The target was pyrroloquinoline quinone biosynthesis protein D from Paracoccus sanguinis. Its site was a mostly helical surface, bordered by a short strand and a loop, where acidic and hydrophobic side chains lay close together. The binder was a nanobody of 113 residues. All structures and outcomes described here were computed predictions, and none came from an assay.

Target sequence: MSAALTDDGRATAGRADPSTASPAQAQPPAAGPGMGVTDRPVLPRGVRLHDDRVRGTKVLLGPETALMLDEIGAAIIAEIDGRRDVAEIGAALAGRYGADLDEVLPDIVEFLADMAGRRLVDQA

Starting nanobody: DVQLQASGGGSVQAGGSLRLSCVASQNIFSYRSSGWYRQVPGSQRERVALIRFGLAEYAGSVEGRFTISRDNAKNSIYLQMNNLKPEDSAVYYCRAGSYNPYWGQGTQVTVSS

A model of the two together, with the target as the first chain:
């Protein structure tokens, strides 16, 4: 299977040097499908975050998709309001969890780019 | 500052199973994209499996046979490898972070036919 997993390692926010150990064949996609730090994510019509109280999990529901997220994945989705850009969302989450924004922002961008590729997140 | 220790490799016959472990020196896997890569001599490292905020993704060549998991209480991620094939032979590396990542030292997996 030609999984999108081989497109890992995208550069964000002025980081120019992928790790030496990154697969050289897989220079990350440039910015991913429309999701960089200055883009403004929005949940498309028909996509919502659902709290599955029976299983104690958070589920991102789309028209033909249901993805279980952990608490931080759900928190990223919950911050999406169509008004803030990814950098602002990242800063809010880094502050909430006591994390270093520079370290976690690229991971958030990759996650949102993955969601955009699944058509579970759009740009405003 | 963050150190990753990979283990669990070894030799196994084709069709066998192995479980790799990667322990971090501090809590990192809960908030960084993390996963497993592998490399054979003379080739680039290839991504095998990634876990990102509760969501797992796999290379097509291992989907259905390998399972990545995480245990935040133990600062660990794992790779359960079932139905191993000779082409799975490689050094397996764990990684934390998508940009400026931390890498484990690698653990050798050898699958004999």

Residues are numbered sequentially along each chain, not by an antibody scheme. In the starting model, the binder's CDR2 loop placed Phe53 among hydrophobic target residues and Arg52 beside acidic ones. CDR1 and CDR3 met the target helix around Glu103 and Asp107, while Arg70 of the binder's framework paired with target Asp70.

The first mutant was p.Ser30Tyr/p.Arg32Tyr/p.Gly54Tyr. Ser30 had grazed target Ile72, Arg32 had formed salt bridges with target Glu103 and Asp107, and the Gly54 backbone had hydrogen-bonded to target Asp70. This binder was predicted to bind far more weakly than the starting design, which was retained. No reliable pose emerged. Lost charge pairing and added bulk were both plausible causes, but could not be separated.

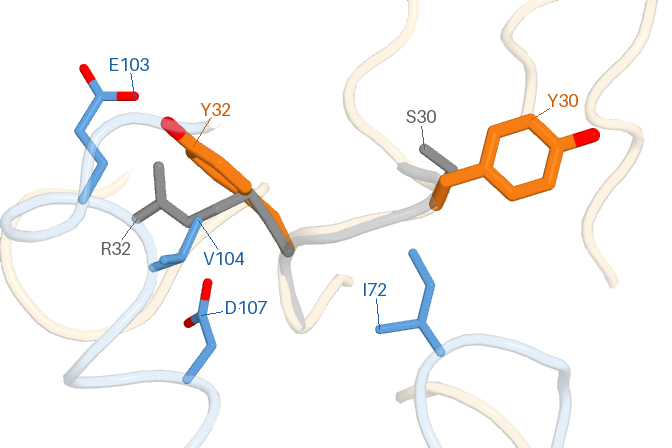
Changes p.Arg32Tyr and p.Ser30Tyr near target Ile72, Glu103, Val104 and Asp107, with old side chains gray, new ones orange and target residues blue. In every panel, a dashed line is a polar contact in that particular model; the text counts only contacts that most of the models share.

In p.Tyr99Arg, a CDR3 tyrosine that had rested on target Pro106 became arginine. The effect on predicted binding was strongly favorable, and the mutant became the best design so far, on which the following changes were made. Arg99 still lay against Pro106, in a shifted pose. That contact alone did not explain the gain, although a positive charge may have suited the acidic helix around it.

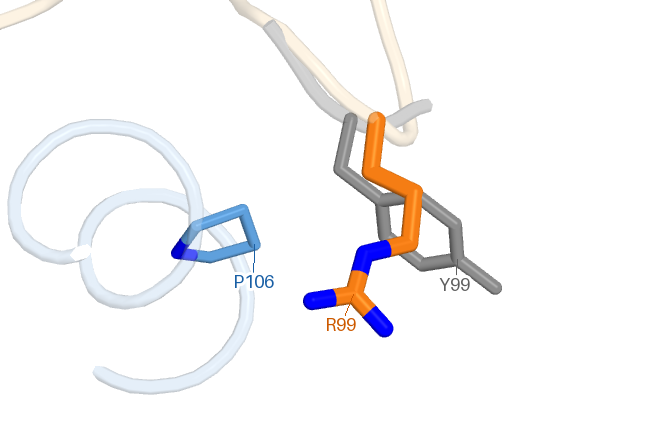
The change p.Tyr99Arg beside target Pro106.

The change p.Glu57Gly removed a CDR2 carboxylate that had sat near the like charge of target Asp114. With it, the binder's computed affinity fell. Gly57 made no lasting contact, the pose moved, and binder Ser33 gained a backbone hydrogen bond to target Asp107. Any relief of repulsion was perhaps outweighed by the flexibility of glycine.

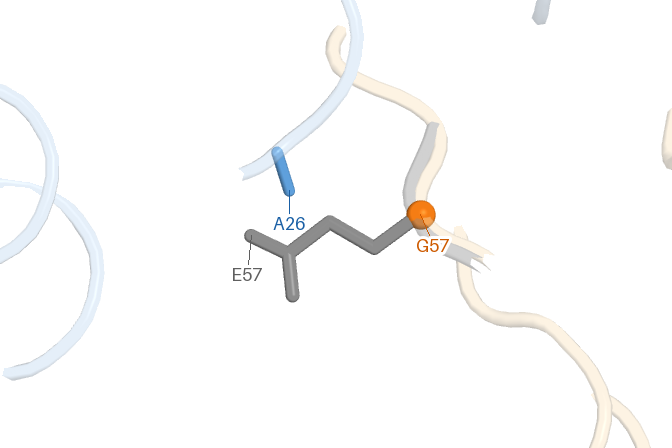
The change p.Glu57Gly, with target Ala26.

The mutant p.Arg52Tyr replaced an arginine that had lain against target Glu110 and Phe111 and formed salt bridges with Glu110 and Asp114. For modelled binding, the change was severely detrimental. The nanobody could not be placed with confidence, possibly because a rigid, neutral ring could neither pair with the acids nor fit where the flexible arginine had.

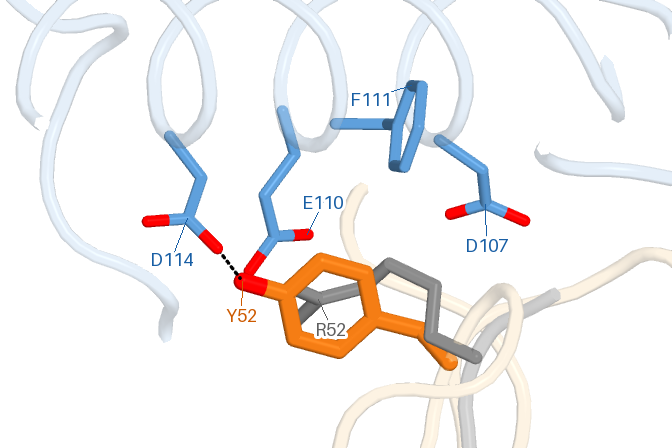
The change p.Arg52Tyr among target Asp107, Glu110, Phe111 and Asp114.

In p.Arg52Val/p.Gly97Lys/p.Ser98Lys, the same arginine was exchanged along with Gly97, which had brushed target Asp107, and Ser98, which had hydrogen-bonded to it. This mutant was expected to bind much more weakly than the best design so far. It gave no dependable complex. Extra positive charge in CDR3 apparently did not make up for Arg52, and the lysines may themselves have crowded the helix.

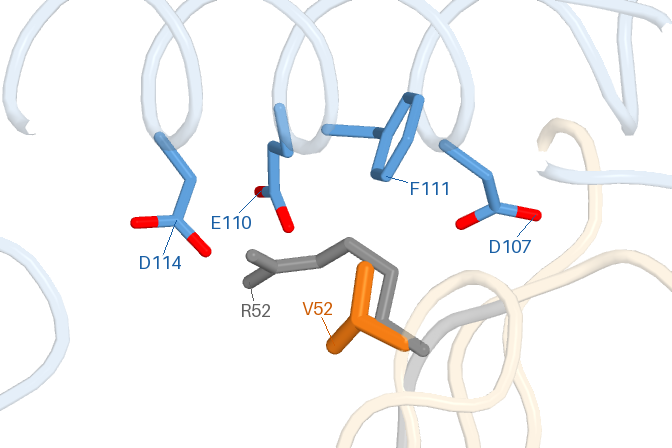
The change p.Arg52Val, with target Asp107, Glu110, Phe111 and Asp114.

The mutant p.Arg32Asp/p.Phe53Asn/p.Tyr102Asn altered all three loops. Arg32 had paired with target Glu103 and Asp107, Phe53 had nestled against target Ile72, Ile76, Ile108 and Phe111, and binder Tyr102 had just reached Glu103. The effect on computed binding was highly unfavorable, and the pose was left uncertain. An acid facing acids and a polar amide in a hydrophobic pocket were both likely liabilities.

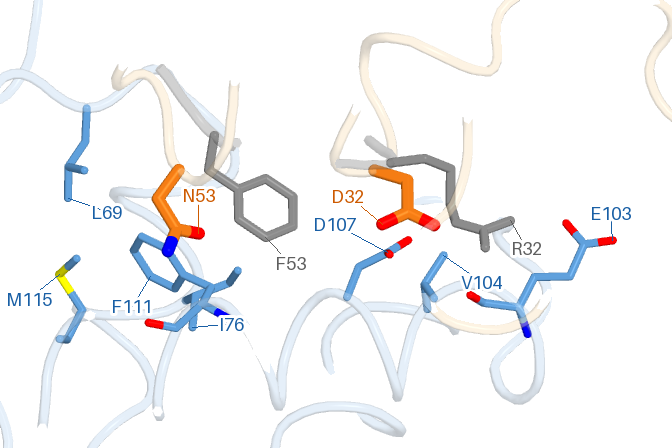
Changes p.Phe53Asn and p.Arg32Asp, with target residues including Ile76, Glu103, Asp107 and Phe111.

With p.Arg52Gln, a neutral amide replaced the charged partner of target Glu110 and Asp114. The binder's predicted affinity dropped. Gln52 still leaned on target Glu110 and Phe111, but the salt bridges were gone, which probably accounted for the decline. As the pose adjusted, binder Phe53 lost touch with target Ile108, and the backbone of binder Ser33 bonded to target Asp107.

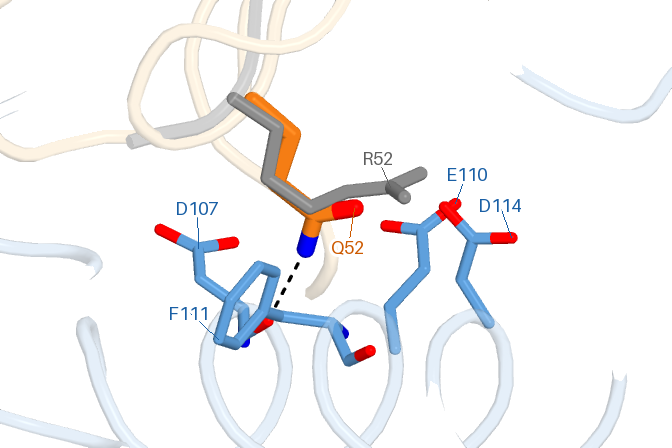
The change p.Arg52Gln beside target Asp107, Glu110, Phe111 and Asp114.

The change p.Arg52His offered the same two target acids an imidazole in place of guanidinium. For predicted binding, it was detrimental. In a shifted pose, His52 contacted target Glu110, Phe111 and Asp114 and hydrogen-bonded to the last. Binder Ser33 bonded to Glu110, and binder Leu55 reached target Arg118. These additions seemingly could not replace the ion pairs, histidine being shorter and mostly uncharged.

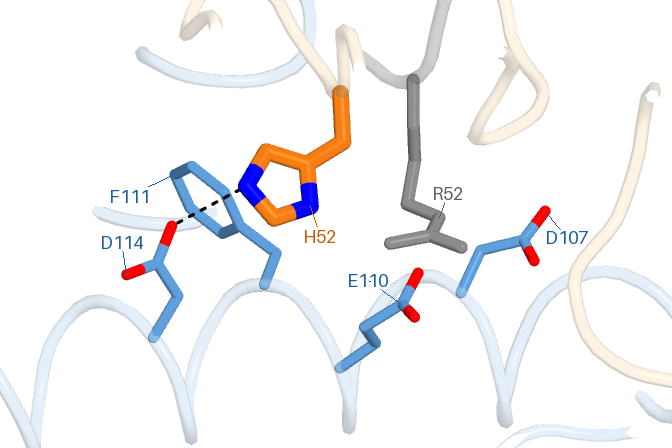
The change p.Arg52His among target Asp107, Glu110, Phe111 and Asp114.

The mutant p.Ser98Gly trimmed a serine that had hydrogen-bonded to target Asp107 through both backbone and side chain. It was predicted to bind more weakly than the best design so far. The pose moved and only the backbone bond remained. The cost may have come from the missing hydroxyl, or from having no side chain to fill the space and steady the loop.

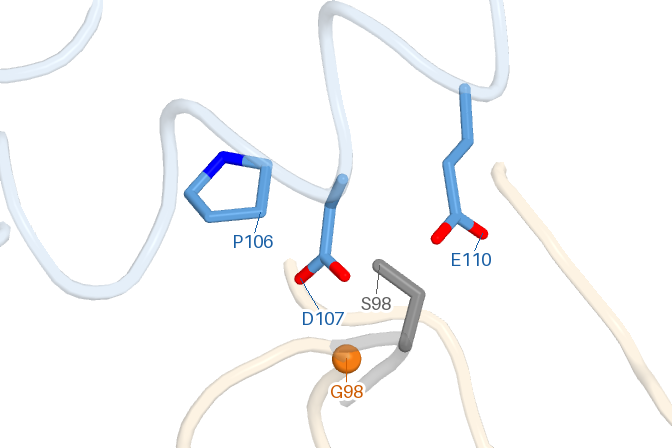
The change p.Ser98Gly near target Pro106, Asp107 and Glu110.

Next door, p.Gly97Ser added a side chain where glycine had lightly touched target Asp107. The effect on modelled binding was unfavorable. Ser97 remained marginal to the interface, but the nanobody shifted. Binder Arg32 lost its salt bridge to Asp107 and its bond to the target Glu103 backbone, and a backbone bond to Asp107 was lost at binder Ser98 and gained at Ser33. Glycine may have allowed its neighbours a closer approach.

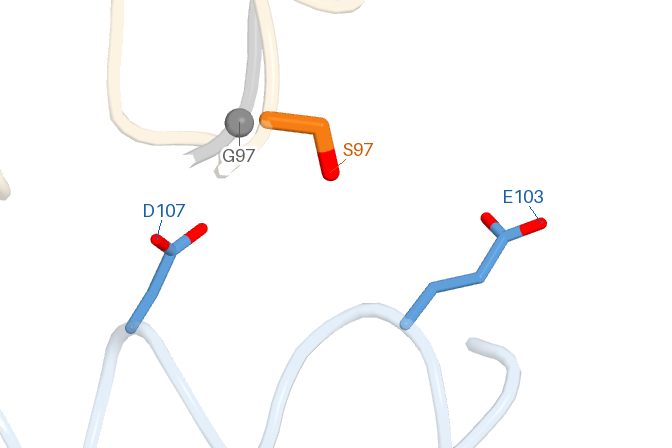
The change p.Gly97Ser, with target Glu103 and Asp107.

The mutant p.Ser30Asp/p.Ser33Gly/p.Arg52Lys changed two serines that had skimmed target Ile72 and Asp107, respectively, and the arginine that had bridged target Glu110 and Asp114. Its computed affinity fell steeply. Asp30 and Gly33 made only glancing contacts, while Lys52 paired with Asp107 and Glu110 in an altered pose. Binder Arg32 and Ser98 both lost bonds to Asp107. Lysine may have competed for that acid, although its role was not isolated.

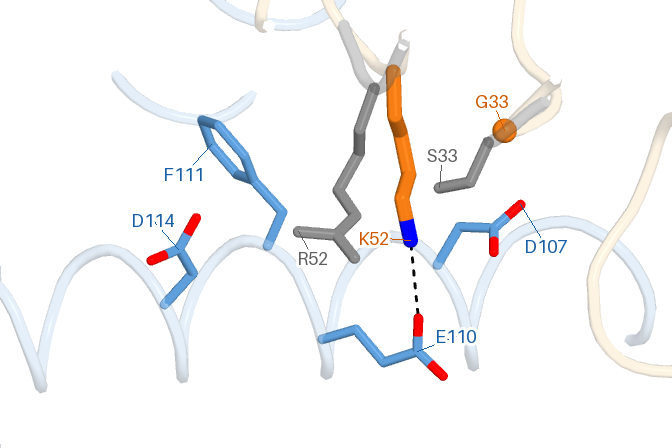
Changes p.Arg52Lys and p.Ser33Gly near target Asp107, Glu110, Phe111 and Asp114.

The change p.Ser33Tyr put a large ring where serine had made faint contact with target Asp107. For predicted binding, this was detrimental. Tyr33 only grazed target Glu110, while in the new pose binder Arg52 lost its hold on that residue and on target Phe111. The ring appeared to displace a useful neighbour while offering little itself.

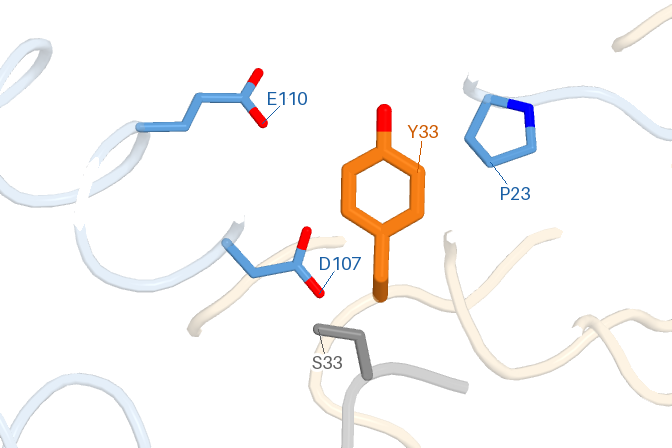
The change p.Ser33Tyr, with target Pro23, Asp107 and Glu110.

In p.Gly54Ser, serine replaced the glycine whose backbone had bonded to target Asp70. This binder was expected to bind far more weakly than the best design so far. Ser54 kept that bond, added another to the Asp70 backbone and pressed against the residue. However, the pose shifted, binder Phe53 lost its own backbone bond to Asp70, and binder Arg52 lost its salt bridge to target Glu110 and its contact with target Phe111. Even a small side chain here seemed to unseat CDR2.

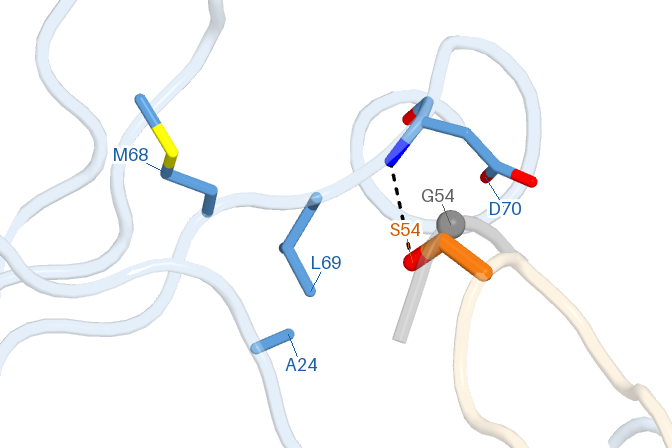
The change p.Gly54Ser beside target Ala24, Met68, Leu69 and Asp70.

The mutant p.Ser30Arg/p.Leu55Phe/p.Gly97Trp enlarged three residues. Leu55 had rested on target Leu67, while Ser30 and Gly97 had brushed target Ile72 and Asp107. The effect on computed binding was severely detrimental, and no convincing arrangement was found. Crowding was a reasonable guess, particularly at binder position 97, where even serine had been unfavorable.

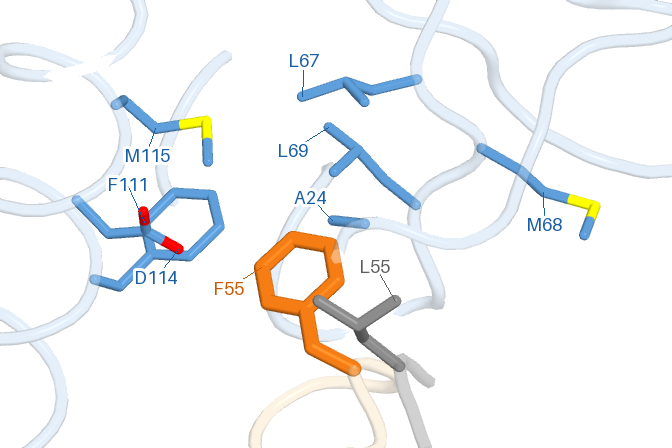
The change p.Leu55Phe, with target residues including Leu67, Leu69, Phe111 and Met115.

The change p.Phe53Asp replaced a residue that had contacted target Ile72, Gly73, Ile76, Asp107, Ile108 and Phe111 and had bonded backbone to backbone with target Asp70. The binder's predicted affinity dropped sharply, and its position could not be assigned reliably. Aspartate presumably left the pocket unfilled while bringing a negative charge among nonpolar and acidic groups.

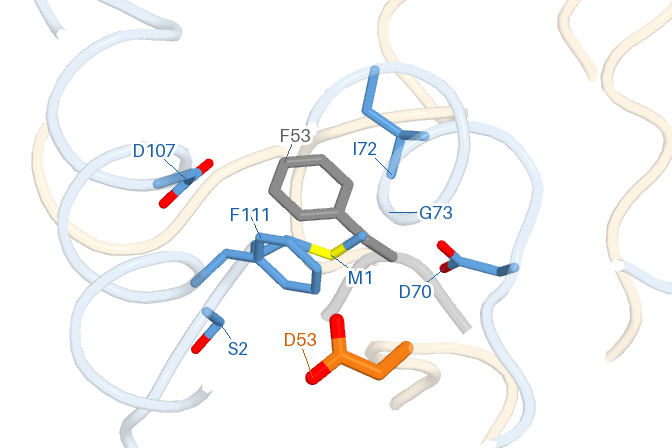
The change p.Phe53Asp, with target residues including Asp70, Ile72, Gly73, Asp107 and Phe111.

In p.Tyr31Ser/p.Arg52Met/p.Ser98Ile, the tyrosine had lain on target Ala99 and Val104, the arginine had paired with target Glu110 and Asp114, and the serine had bonded to target Asp107. For modelled binding, the combination was highly detrimental. There was no trustworthy pose to inspect. The loss of Arg52 fitted earlier results, but the other changes may also have contributed.

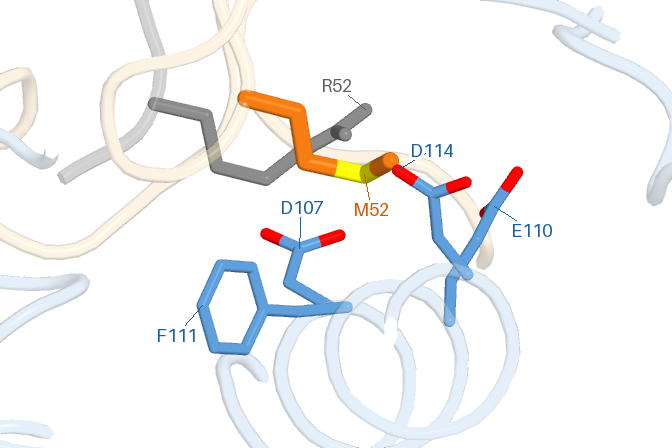
The change p.Arg52Met among target Asp107, Glu110, Phe111 and Asp114.

The mutant p.Arg32Ser/p.Gly54His/p.Glu57Gln exchanged the partner of target Glu103 and Asp107, the glycine bonded to target Asp70, and the acid near target Asp114. It was predicted to bind much more weakly than the best design so far, and its placement stayed unresolved. Lost salt bridges and bulk at binder position 54 could each have masked any benefit from neutralizing Glu57.

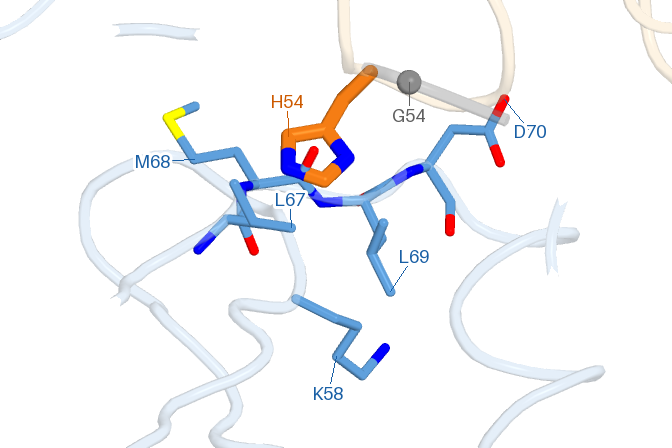
The change p.Gly54His near target Lys58, Leu67, Met68, Leu69 and Asp70.

In p.Leu55Ile/p.Glu57Asn/p.Ser98Ala, the leucine had touched target Leu67, the glutamate had faced target Asp114, and the serine had hydrogen-bonded to target Asp107. The effect on predicted binding was favorable, and the changes were kept. In the adjusted pose, Ile55 lay against target Leu67, Leu69 and Met115, and Asn57 hydrogen-bonded to target Asp114 and Arg118. Ala98 fitted against target Pro106 and Asp107 and kept its backbone bond to the latter, which also bonded to the backbone of binder Ser33. Broader nonpolar contact and the exchange of repulsion for hydrogen bonds probably helped, though no single change could be credited. The Ser98 hydroxyl appeared dispensable in this setting.

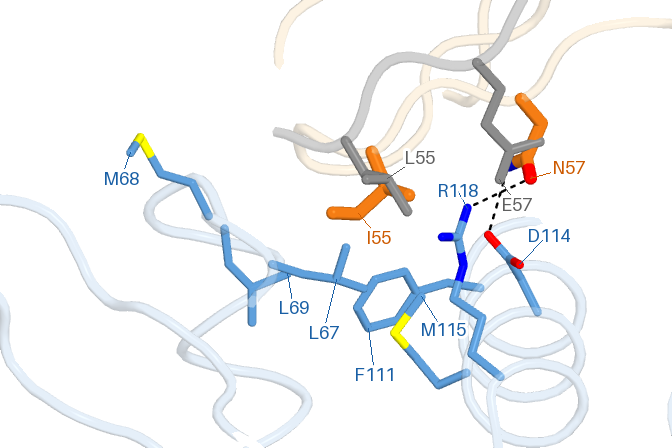
Changes p.Leu55Ile and p.Glu57Asn, with target residues including Leu67, Leu69, Asp114, Met115 and Arg118.

This mutant was the best design overall. It carried p.Leu55Ile/p.Glu57Asn/p.Ser98Ala/p.Tyr99Arg, had a confidently modelled interface, and was predicted to bind far more strongly than the starting nanobody. Its Arg99 hydrogen-bonded to the backbone of target Asp102, and its Arg52 kept the salt bridge to target Glu110 but not the one to Asp114.

Final nanobody: DVQLQASGGGSVQAGGSLRLSCVASQNIFSYRSSGWYRQVPGSQRERVALIRFGIANYAGSVEGRFTISRDNAKNSIYLQMNNLKPEDSAVYYCRAGARNPYWGQGTQVTVSS

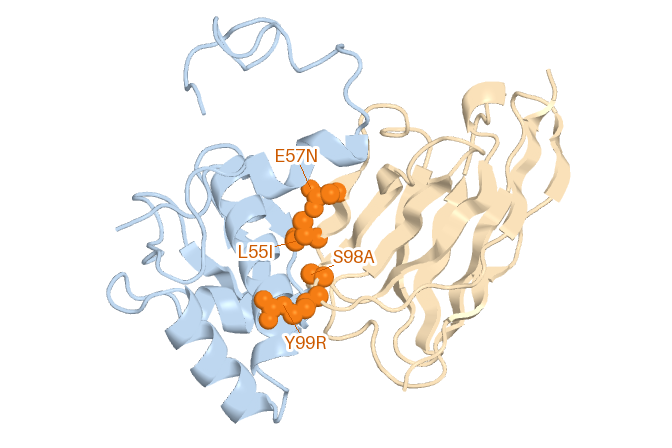
The whole final complex, with the target pale blue, the binder pale orange and side chains that differ from the start as orange spheres.

Against this target, the predictions favored a hydrophobic anchor flanked by positive charge. On the binder, that meant Phe53 in the isoleucine-lined pocket, with Arg32, Arg52 and Arg99 along the acidic helix. Position 52 did best with arginine, ahead of glutamine and histidine and far ahead of tyrosine. The models also preferred glycine at binder positions 54 and 97 and a small residue at 33. As a set, they favored a branched hydrophobic residue at 55, a neutral amide at 57 and alanine at 98. The things to avoid were charge in the Phe53 pocket, loss of the interface arginines, glycine at 57 or 98, and added bulk that gained local contacts at the expense of neighbouring ones.